The starting design was a nanobody modelled against a transcriptional regulator with an XRE-family helix-turn-helix domain from Actinomycetes, resting all three CDRs on a mostly helical surface. Every structure and effect described here was computed, and none comes from a binding measurement. Residues are numbered sequentially along each chain, not by an antibody scheme.

Target: MTDGNRTGSALQEQAVQHLCRVLRSARETRGLTQAQIAESAGMTRNHYQLLEAGRSATGDLANPRLSTICALANVLELPLGDLLA

Starting design: QVQLQESGGGLVQAGGSLRLSCAASGSIRYPIRMGWYRQAPGKQRELVAAIRITGRTDYANSVKGRFTISRDNAANTVYLQMNSLKPEDTAVYYCNVGQYINAGEVEDYWGQGTQVTVSS

Backbone model:
């Protein structure tokens, strides 16, 4: 059984891997800590730490809200598209 | 609850210097931006300078080269060093802080204002 859920999960995994690389690179380039980014974007440090690792609190693949991605783009001063592709 | 503590305003001769400071406390932690606006009598409030958590700065054209904004992220404090002051800089200066709230929106907080008067 090949289903759209599996195809969608593959795209999510690819997007999360990209997001993690961009978040880490942008944060490190700017000399910011995970705590600084998280609090600037209105999220907990633990939530941001998991997101940068590509994971949810339950260990599943990260699935951040669009509003979270937008806040991080704003904090890091990146085009929104750079976080997604 | 957010508290903004402004200091450093006053009266100064043209060509002189002042340093404004604003410490943010309460529920503010690492605001995305901090800055200063000013309003002279009969005029609209205008941006003077802003600095983001990344360190990127933005200045009004009228103050470039004379004013320097900086922030201490650990202390949640923003500073405005004002050099080569002119009578045209006379205004009430307001601290402004932008902070993301849980809903993913930036909320603006304002200080009470501090008077800067530059005499000729």
């Amino acid at each position: 059984m090949t289903d759209g859920n599996r195809t969608g999960s593959a795209l999510q995994e690819q997007a999360v891997q990209h997001l993690c690389r961009v978040l880490r690179s942008a944060r490190e380039t700017r000399g910011l800590t995970q705590a600084q980014i998280a609090e600037s974007a209105g999220m907990t440090r633990n939530h941001y730490q998991l997101l940068e690792a590509g994971r949810s609190a339950t260990g599943d693949l990260a699935n951040p809200r669009l509003s979270t991605i937008c806040a991080l783009a704003n904090v890091l001063e990146l085009p929104l598209g750079d976080l997604l592709a | 609850q957010v508290q903004l503590q402004e200091s450093g305003g006053g009266l100064v001769q043209a060509g002189g210097s002042l340093r404004l400071s604003c410490a943010a406390s309460g529920s503010i932690r690492y605001p995305i931006r901090m800055g200063w606006y000013r309003q002279a009598p009969g005029k609209q409030r205008e941006l003077v300078a802003a600095i983001r958590i990344t360190g990127r700065t933005d200045y009004a054209n009228s103050v470039k080269g004379r004013f320097t904004i900086s922030r201490d992220n650990a202390a949640n404090t923003v500073y405005l060093q004002m050099n080569s002051l002119k009578p045209e800089d006379t205004a009430v200066y307001y601290c402004n802080v932008g902070q993301y709230i849980n809903a993913g929106e930036v909320e603006d907080y304002w200080g009470q204002g501090t008077q800067v008067t530059v005499s000729s």

In CDR1, R29 formed a salt bridge with target E39, Y30 lay against target Q36 and E39 with a backbone hydrogen bond to S40, and I32 rested on target N74 and V75. In CDR2, R52, T54 and R56 converged on target E77, the arginines through salt bridges and the threonine through a hydrogen bond. R52 also hydrogen-bonded to the side chain and backbone of target N74. From CDR3, Y100 covered target S40, A41, A71 and V75 and hydrogen-bonded to N74. This design was the first reference, the best so far on which each variant was built and judged. All substitutions were in the binder.

P31L/R52P/I53R/Y100K ranked far lower, and no reliable complex emerged. Binder P31 and I53 had only grazed the target, but proline at 52 could not supply the arginine's polar bonds, and lysine at 100 put a charge where a ring had covered a largely nonpolar patch. Either could have been decisive.

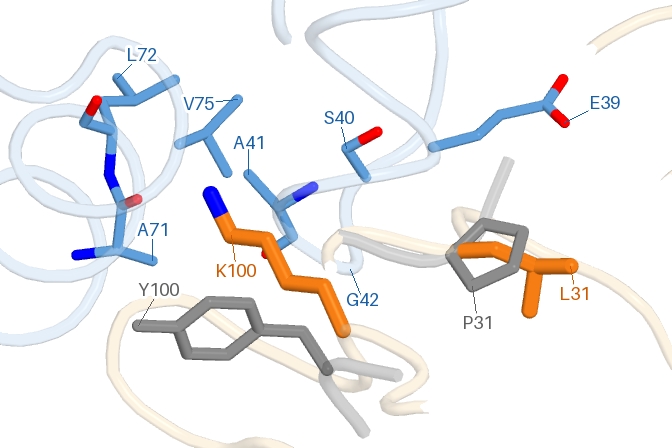
Y100K and P31L laid onto the reference pose near target S40, A41 and V75, with old side chains gray, new ones orange and target residues blue. Throughout, dashed lines are the polar contacts of just the one model drawn; the description keeps to bonds found in a majority of the models.

I28V/I32L/G104L/V106I left the predicted binding about unchanged, and the reference stayed. Leucine at binder 32 kept target V75 but lost N74, while binder A103 and L104 reached target S67. Binder I53 settled against target S40, but the R29 salt bridge to target E39 disappeared. The small gains and losses may have cancelled.

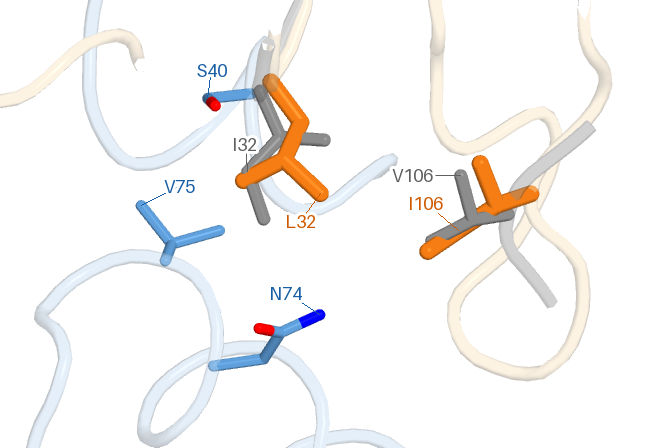
I32L and V106I with target S40, N74 and V75.

A103P/G104E was computed to be favorable and became the reference. Neither CDR3 position had held a steady contact before. Now P103 sat against target G42, and E104 formed a salt bridge with target R65 and a hydrogen bond with S67. The acid suited this basic, polar edge and the proline may have stiffened the loop, though their contributions were not separated.

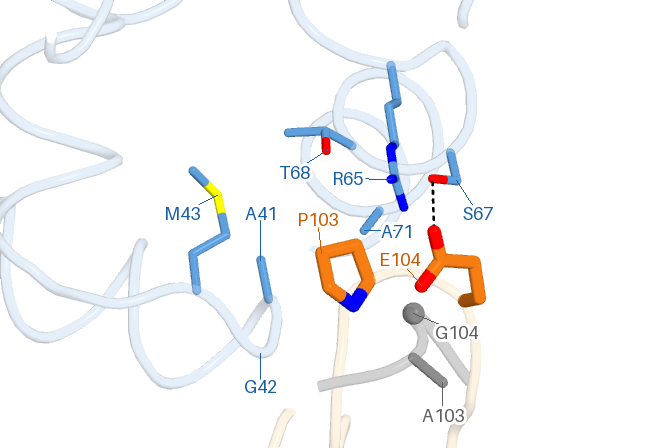
A103P and G104E near target G42, R65 and S67, with the old binder laid onto the new pose.

Y30N/R52K/T54N/Y100Q was a much poorer predicted binder, with no dependable placement on the target. It changed contact residues in all three CDRs, removing both tyrosine rings and altering two partners of target E77, so no single substitution could be blamed.

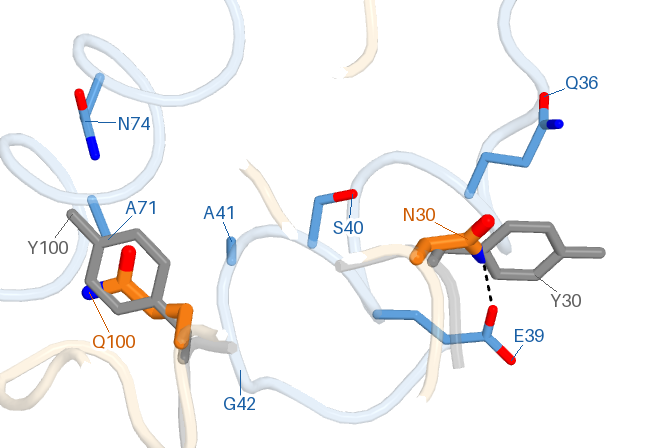
Y100Q and Y30N with target Q36, E39, S40, A41 and N74.

P31I/I53T/T54V/Y100E was also strongly unfavorable in the model, and its pose was uncertain. Valine lacks the hydroxyl that binder T54 had offered target E77. Glutamate at 100 probably fitted poorly over target A41, A71 and V75, where burying a charge would be costly.

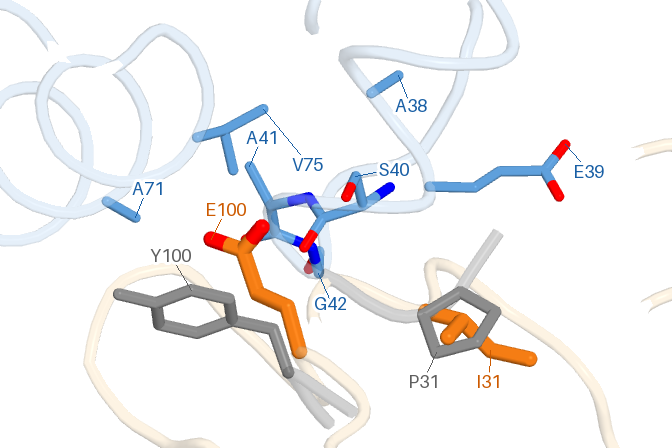
Y100E and P31I laid onto the reference pose near target S40, A41, A71 and V75.

With I28V/D58K/V106I/E107R the modelled interaction got stronger, and all four were carried forward. The contacts explained little: I106 brushed target N74, the other three made no steady contact, and binder T54 newly leaned on target R30. Replacing two acids with bases might have suited the acidic E39 and E77 of the target at a distance, but that remained conjecture.

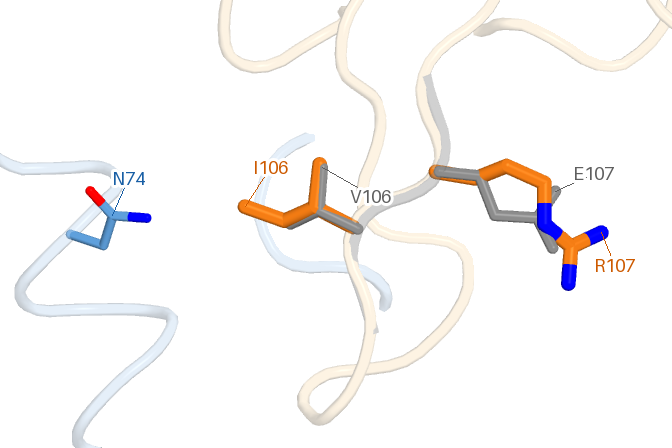
V106I and E107R with target N74.

I32L/R33E ranked level with the reference and was not kept. Leucine again touched target V75 without N74, and binder position 33 made no steady contact with either charge. Position 32 appeared to accept either aliphatic side chain.

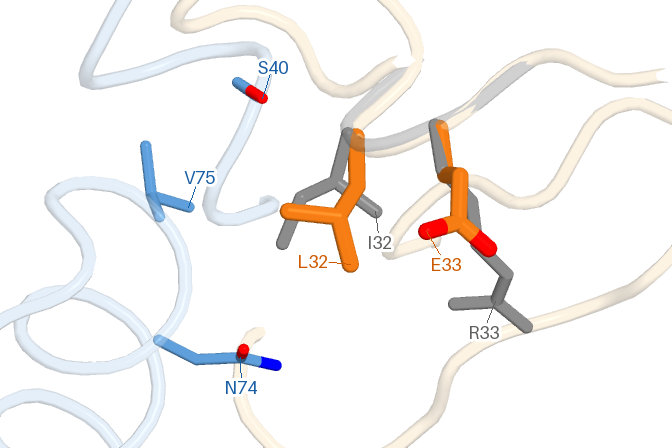
I32L and R33E with target S40, N74 and V75.

R52Y/I53L/R56M/Y100E was expected to hurt greatly and gave no trustworthy pose. Both arginines paired with target E77 had become neutral, and an acid again replaced the ring of binder Y100. The exchange at 53, beside target S40, was chemically the mildest.

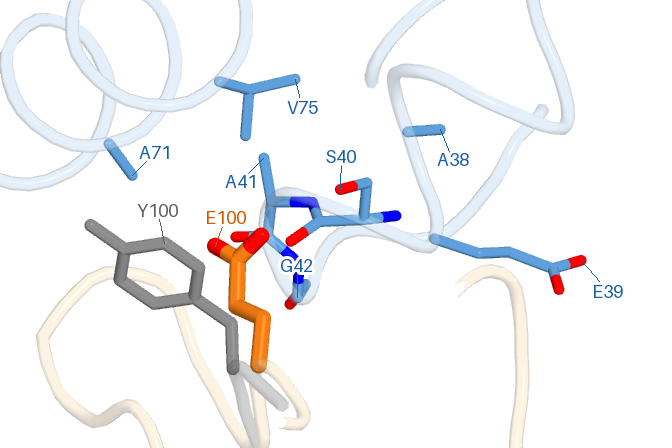
Y100E laid onto the reference pose near target S40, A41, A71 and V75.

For R29S/P31Q/R52N/T54V the ranking fell steeply, again without a well-defined complex. Binder Y100 was intact this time, but the side chains that bridged target E39 and bonded to N74 and E77 had been replaced. The tyrosine alone apparently could not hold the pose.

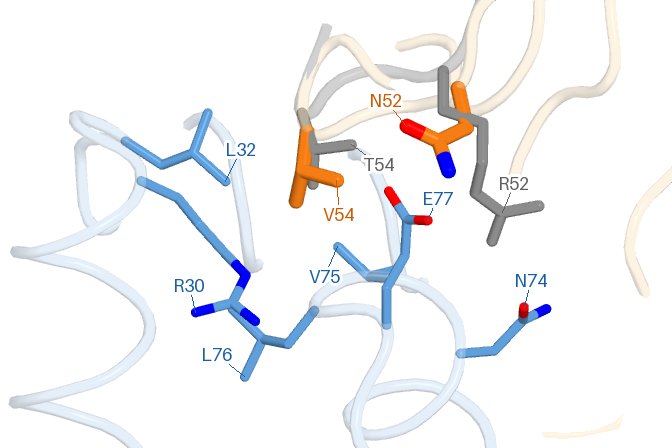
T54V and R52N laid onto the reference pose near target R30, N74 and E77.

R29Y/R52K weakened the modelled interaction. Tyrosine at 29 only skimmed target E39 and S40, giving up the salt bridge. Lysine at 52 still lay against target E77 but lost that salt bridge and both hydrogen bonds to N74, and binder T54 left target R30. A positive charge did not seem sufficient at 52, perhaps because arginine's broad guanidinium group can serve several acceptors at once.

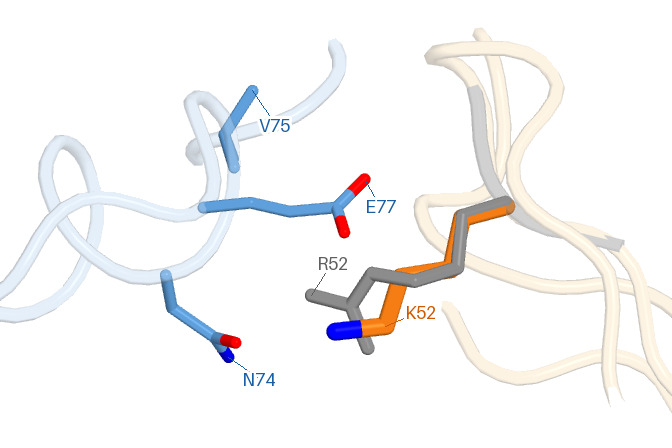
R52K with target N74, V75 and E77.

I32D/R56G ranked much lower. Aspartate at 32 hydrogen-bonded to target N74 but gave up the nonpolar contact with V75, and glycine at 56 removed a salt bridge to target E77. Binder Y30 also lost its backbone bond to target S40. New packing by binder T54 on target L76 and by P103 on T68 evidently did not compensate.

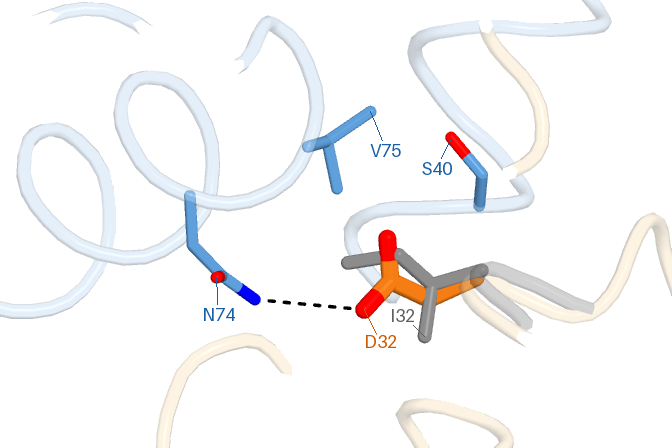
I32D with target S40, N74 and V75.

Y30W/R52Y was computed to be highly unfavorable, and the binder could not be placed with confidence. Tryptophan may have been too bulky beside target Q36 and E39, but the loss of the bonds from binder R52 to target N74 and E77 could equally have explained the result.

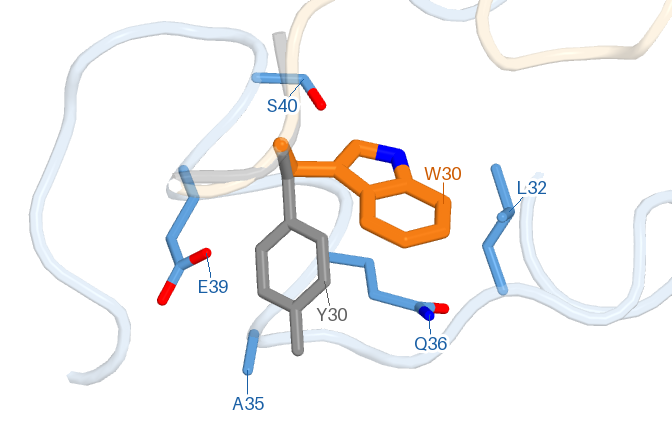
Y30W with target Q36, E39 and S40.

Y30F/R52L/T54I/N102Y made a far poorer predicted binder. Binder F30 preserved the tyrosine's contacts, and Y102 remained as marginal at target A41 and G42 as the asparagine had been. The likelier cause lay in CDR2, where L52 and I54 pressed against target E77 without bonding to it, crowding a carboxylate with hydrocarbon. The hydrogen bonds from position 52 to target N74 were gone too.

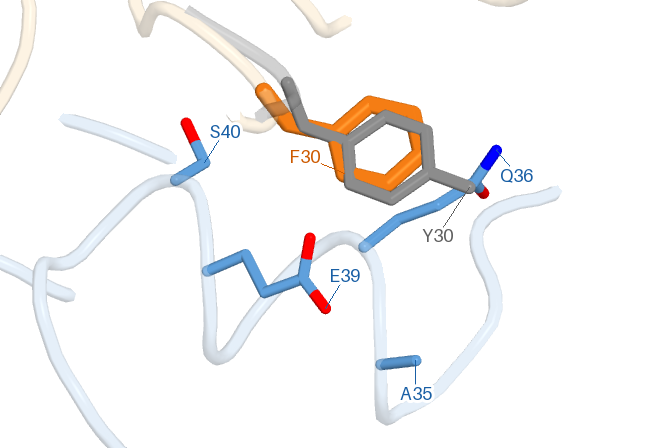
Y30F with target Q36, E39 and S40.

The modelled interaction became much weaker with Y30F/T54N/N102G/P103A. Binder F30 kept the contacts of Y30, and N54 still hydrogen-bonded to target E77, though with less packing. In CDR3, A103 touched the target only lightly, and E104 lost its hold on target S67. Swapping in glycine and removing proline may have loosened that loop.

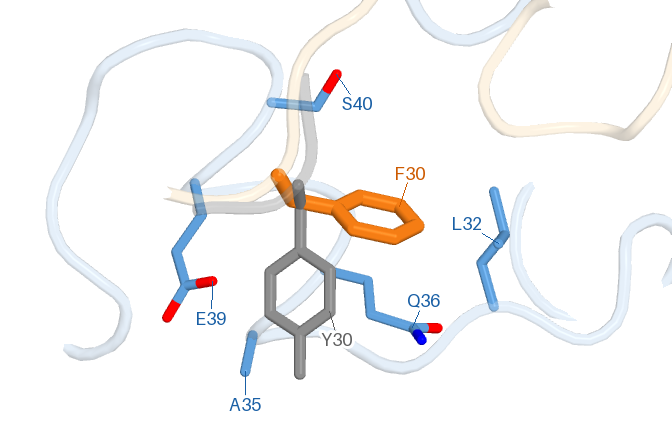
Y30F with target A35, Q36, E39 and S40.

R29K/Y30F/Y100F/P103N was likewise expected to hurt badly. Binder K29 made no salt bridge with target E39, F30 lost the backbone bond to target S40, and F100 covered the same patch but had no hydroxyl for target N74. Binder N103 gained hydrogen bonds to target A41, G42 and T68, while E104 lost its bond to S67. New bonds at one site apparently could not offset losses spread across the interface.

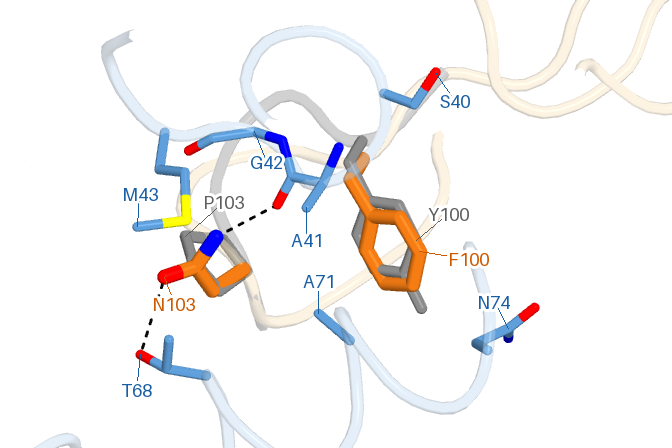
Y100F and P103N with target A41, G42, T68 and N74.

Y30N/R33E/Q99R/D108S ranked higher and became the reference. Binder N30 kept the contact with target Q36 and the backbone bond to S40, and added a hydrogen bond to E39, while binder R29 stopped packing on E39. A small amide plausibly suited this polar helix face. The other three substitutions made no steady contact, although indirect effects could not be excluded. Y30N had also been in a much poorer variant, which suggested that its companions there were responsible.

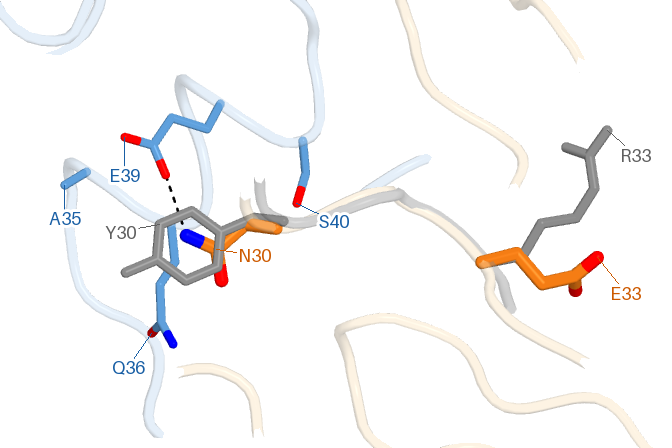
Y30N and R33E with target Q36, E39 and S40.

N102F/E104K was computed to be unfavorable. Binder F102 gained packing on target G42, M43, H47 and T68, but P103 came away from G42. Lysine at 104 lost the salt bridge to target R65 and the hydrogen bond to S67. Placing like charges together probably cost more than the ring returned.

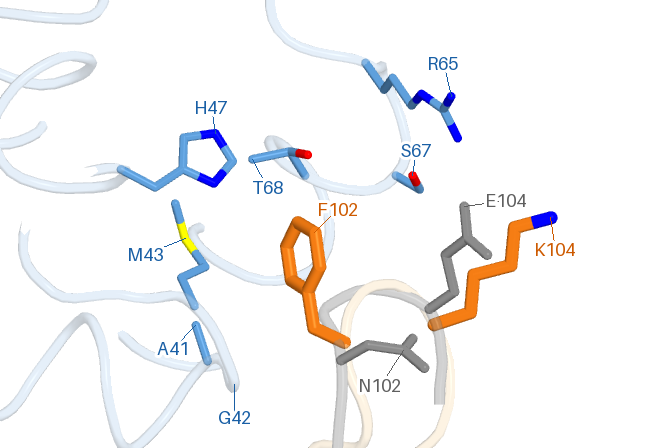
N102F and E104K with target M43, H47, R65 and S67.

N30S/R52H/T54I/P103R was a poorer predicted binder. Binder S30 retained the hydrogen bonds to target E39 and S40. H52 kept the bond to the backbone of target N74 but not to its side chain, and neither H52 nor I54 bonded to target E77. Binder R103 made extensive contact around target A41, M43 and T68, yet E104 lost target S67. Again, added surface did not seem to replace established polar bonds.

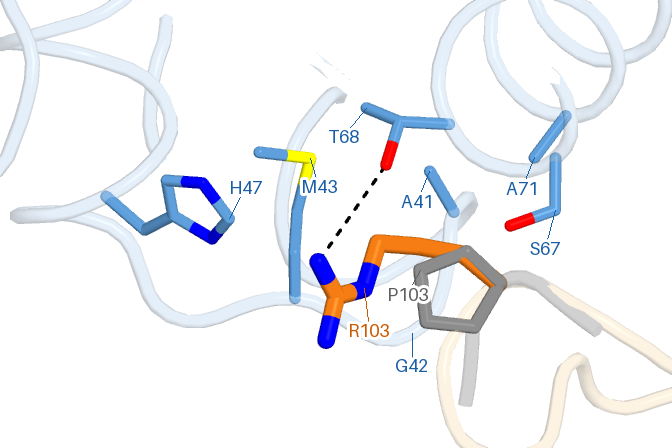
P103R with target A41, M43, H47 and T68.

The best design overall combined A103P/G104E, I28V/D58K/V106I/E107R and Y30N/R33E/Q99R/D108S. It ranked far above the start, with a confidently predicted interface.

Final design: QVQLQESGGGLVQAGGSLRLSCAASGSVRNPIEMGWYRQAPGKQRELVAAIRITGRTKYANSVKGRFTISRDNAANTVYLQMNSLKPEDTAVYYCNVGRYINPEEIRSYWGQGTQVTVSS

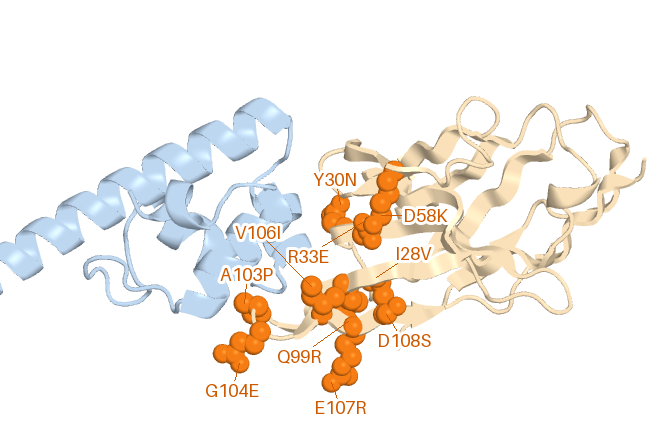
The whole final complex, with the target pale blue, the binder pale orange and side chains that differ from the start as orange spheres.

The predictions favored a binder that surrounds target E77 with R52, T54 and R56, with R52 also bonding to target N74. They favored tyrosine at 100, its ring on target S40, A41, A71 and V75 and its hydroxyl at N74, and an aliphatic residue at 32 against target V75. At the edges, the preferred arrangement was a small hydrogen-bond donor at 30 for target E39, proline at 103 against target G42, and glutamate at 104 for target R65 and S67. The changes to avoid were nonpolar or shortened side chains around target E77, even lysine in place of binder R52, a charge at 100, a base at 104, and extra CDR3 contacts gained at the expense of E104's bonds. Because substitutions always came in groups, these preferences were inferred from recurring patterns.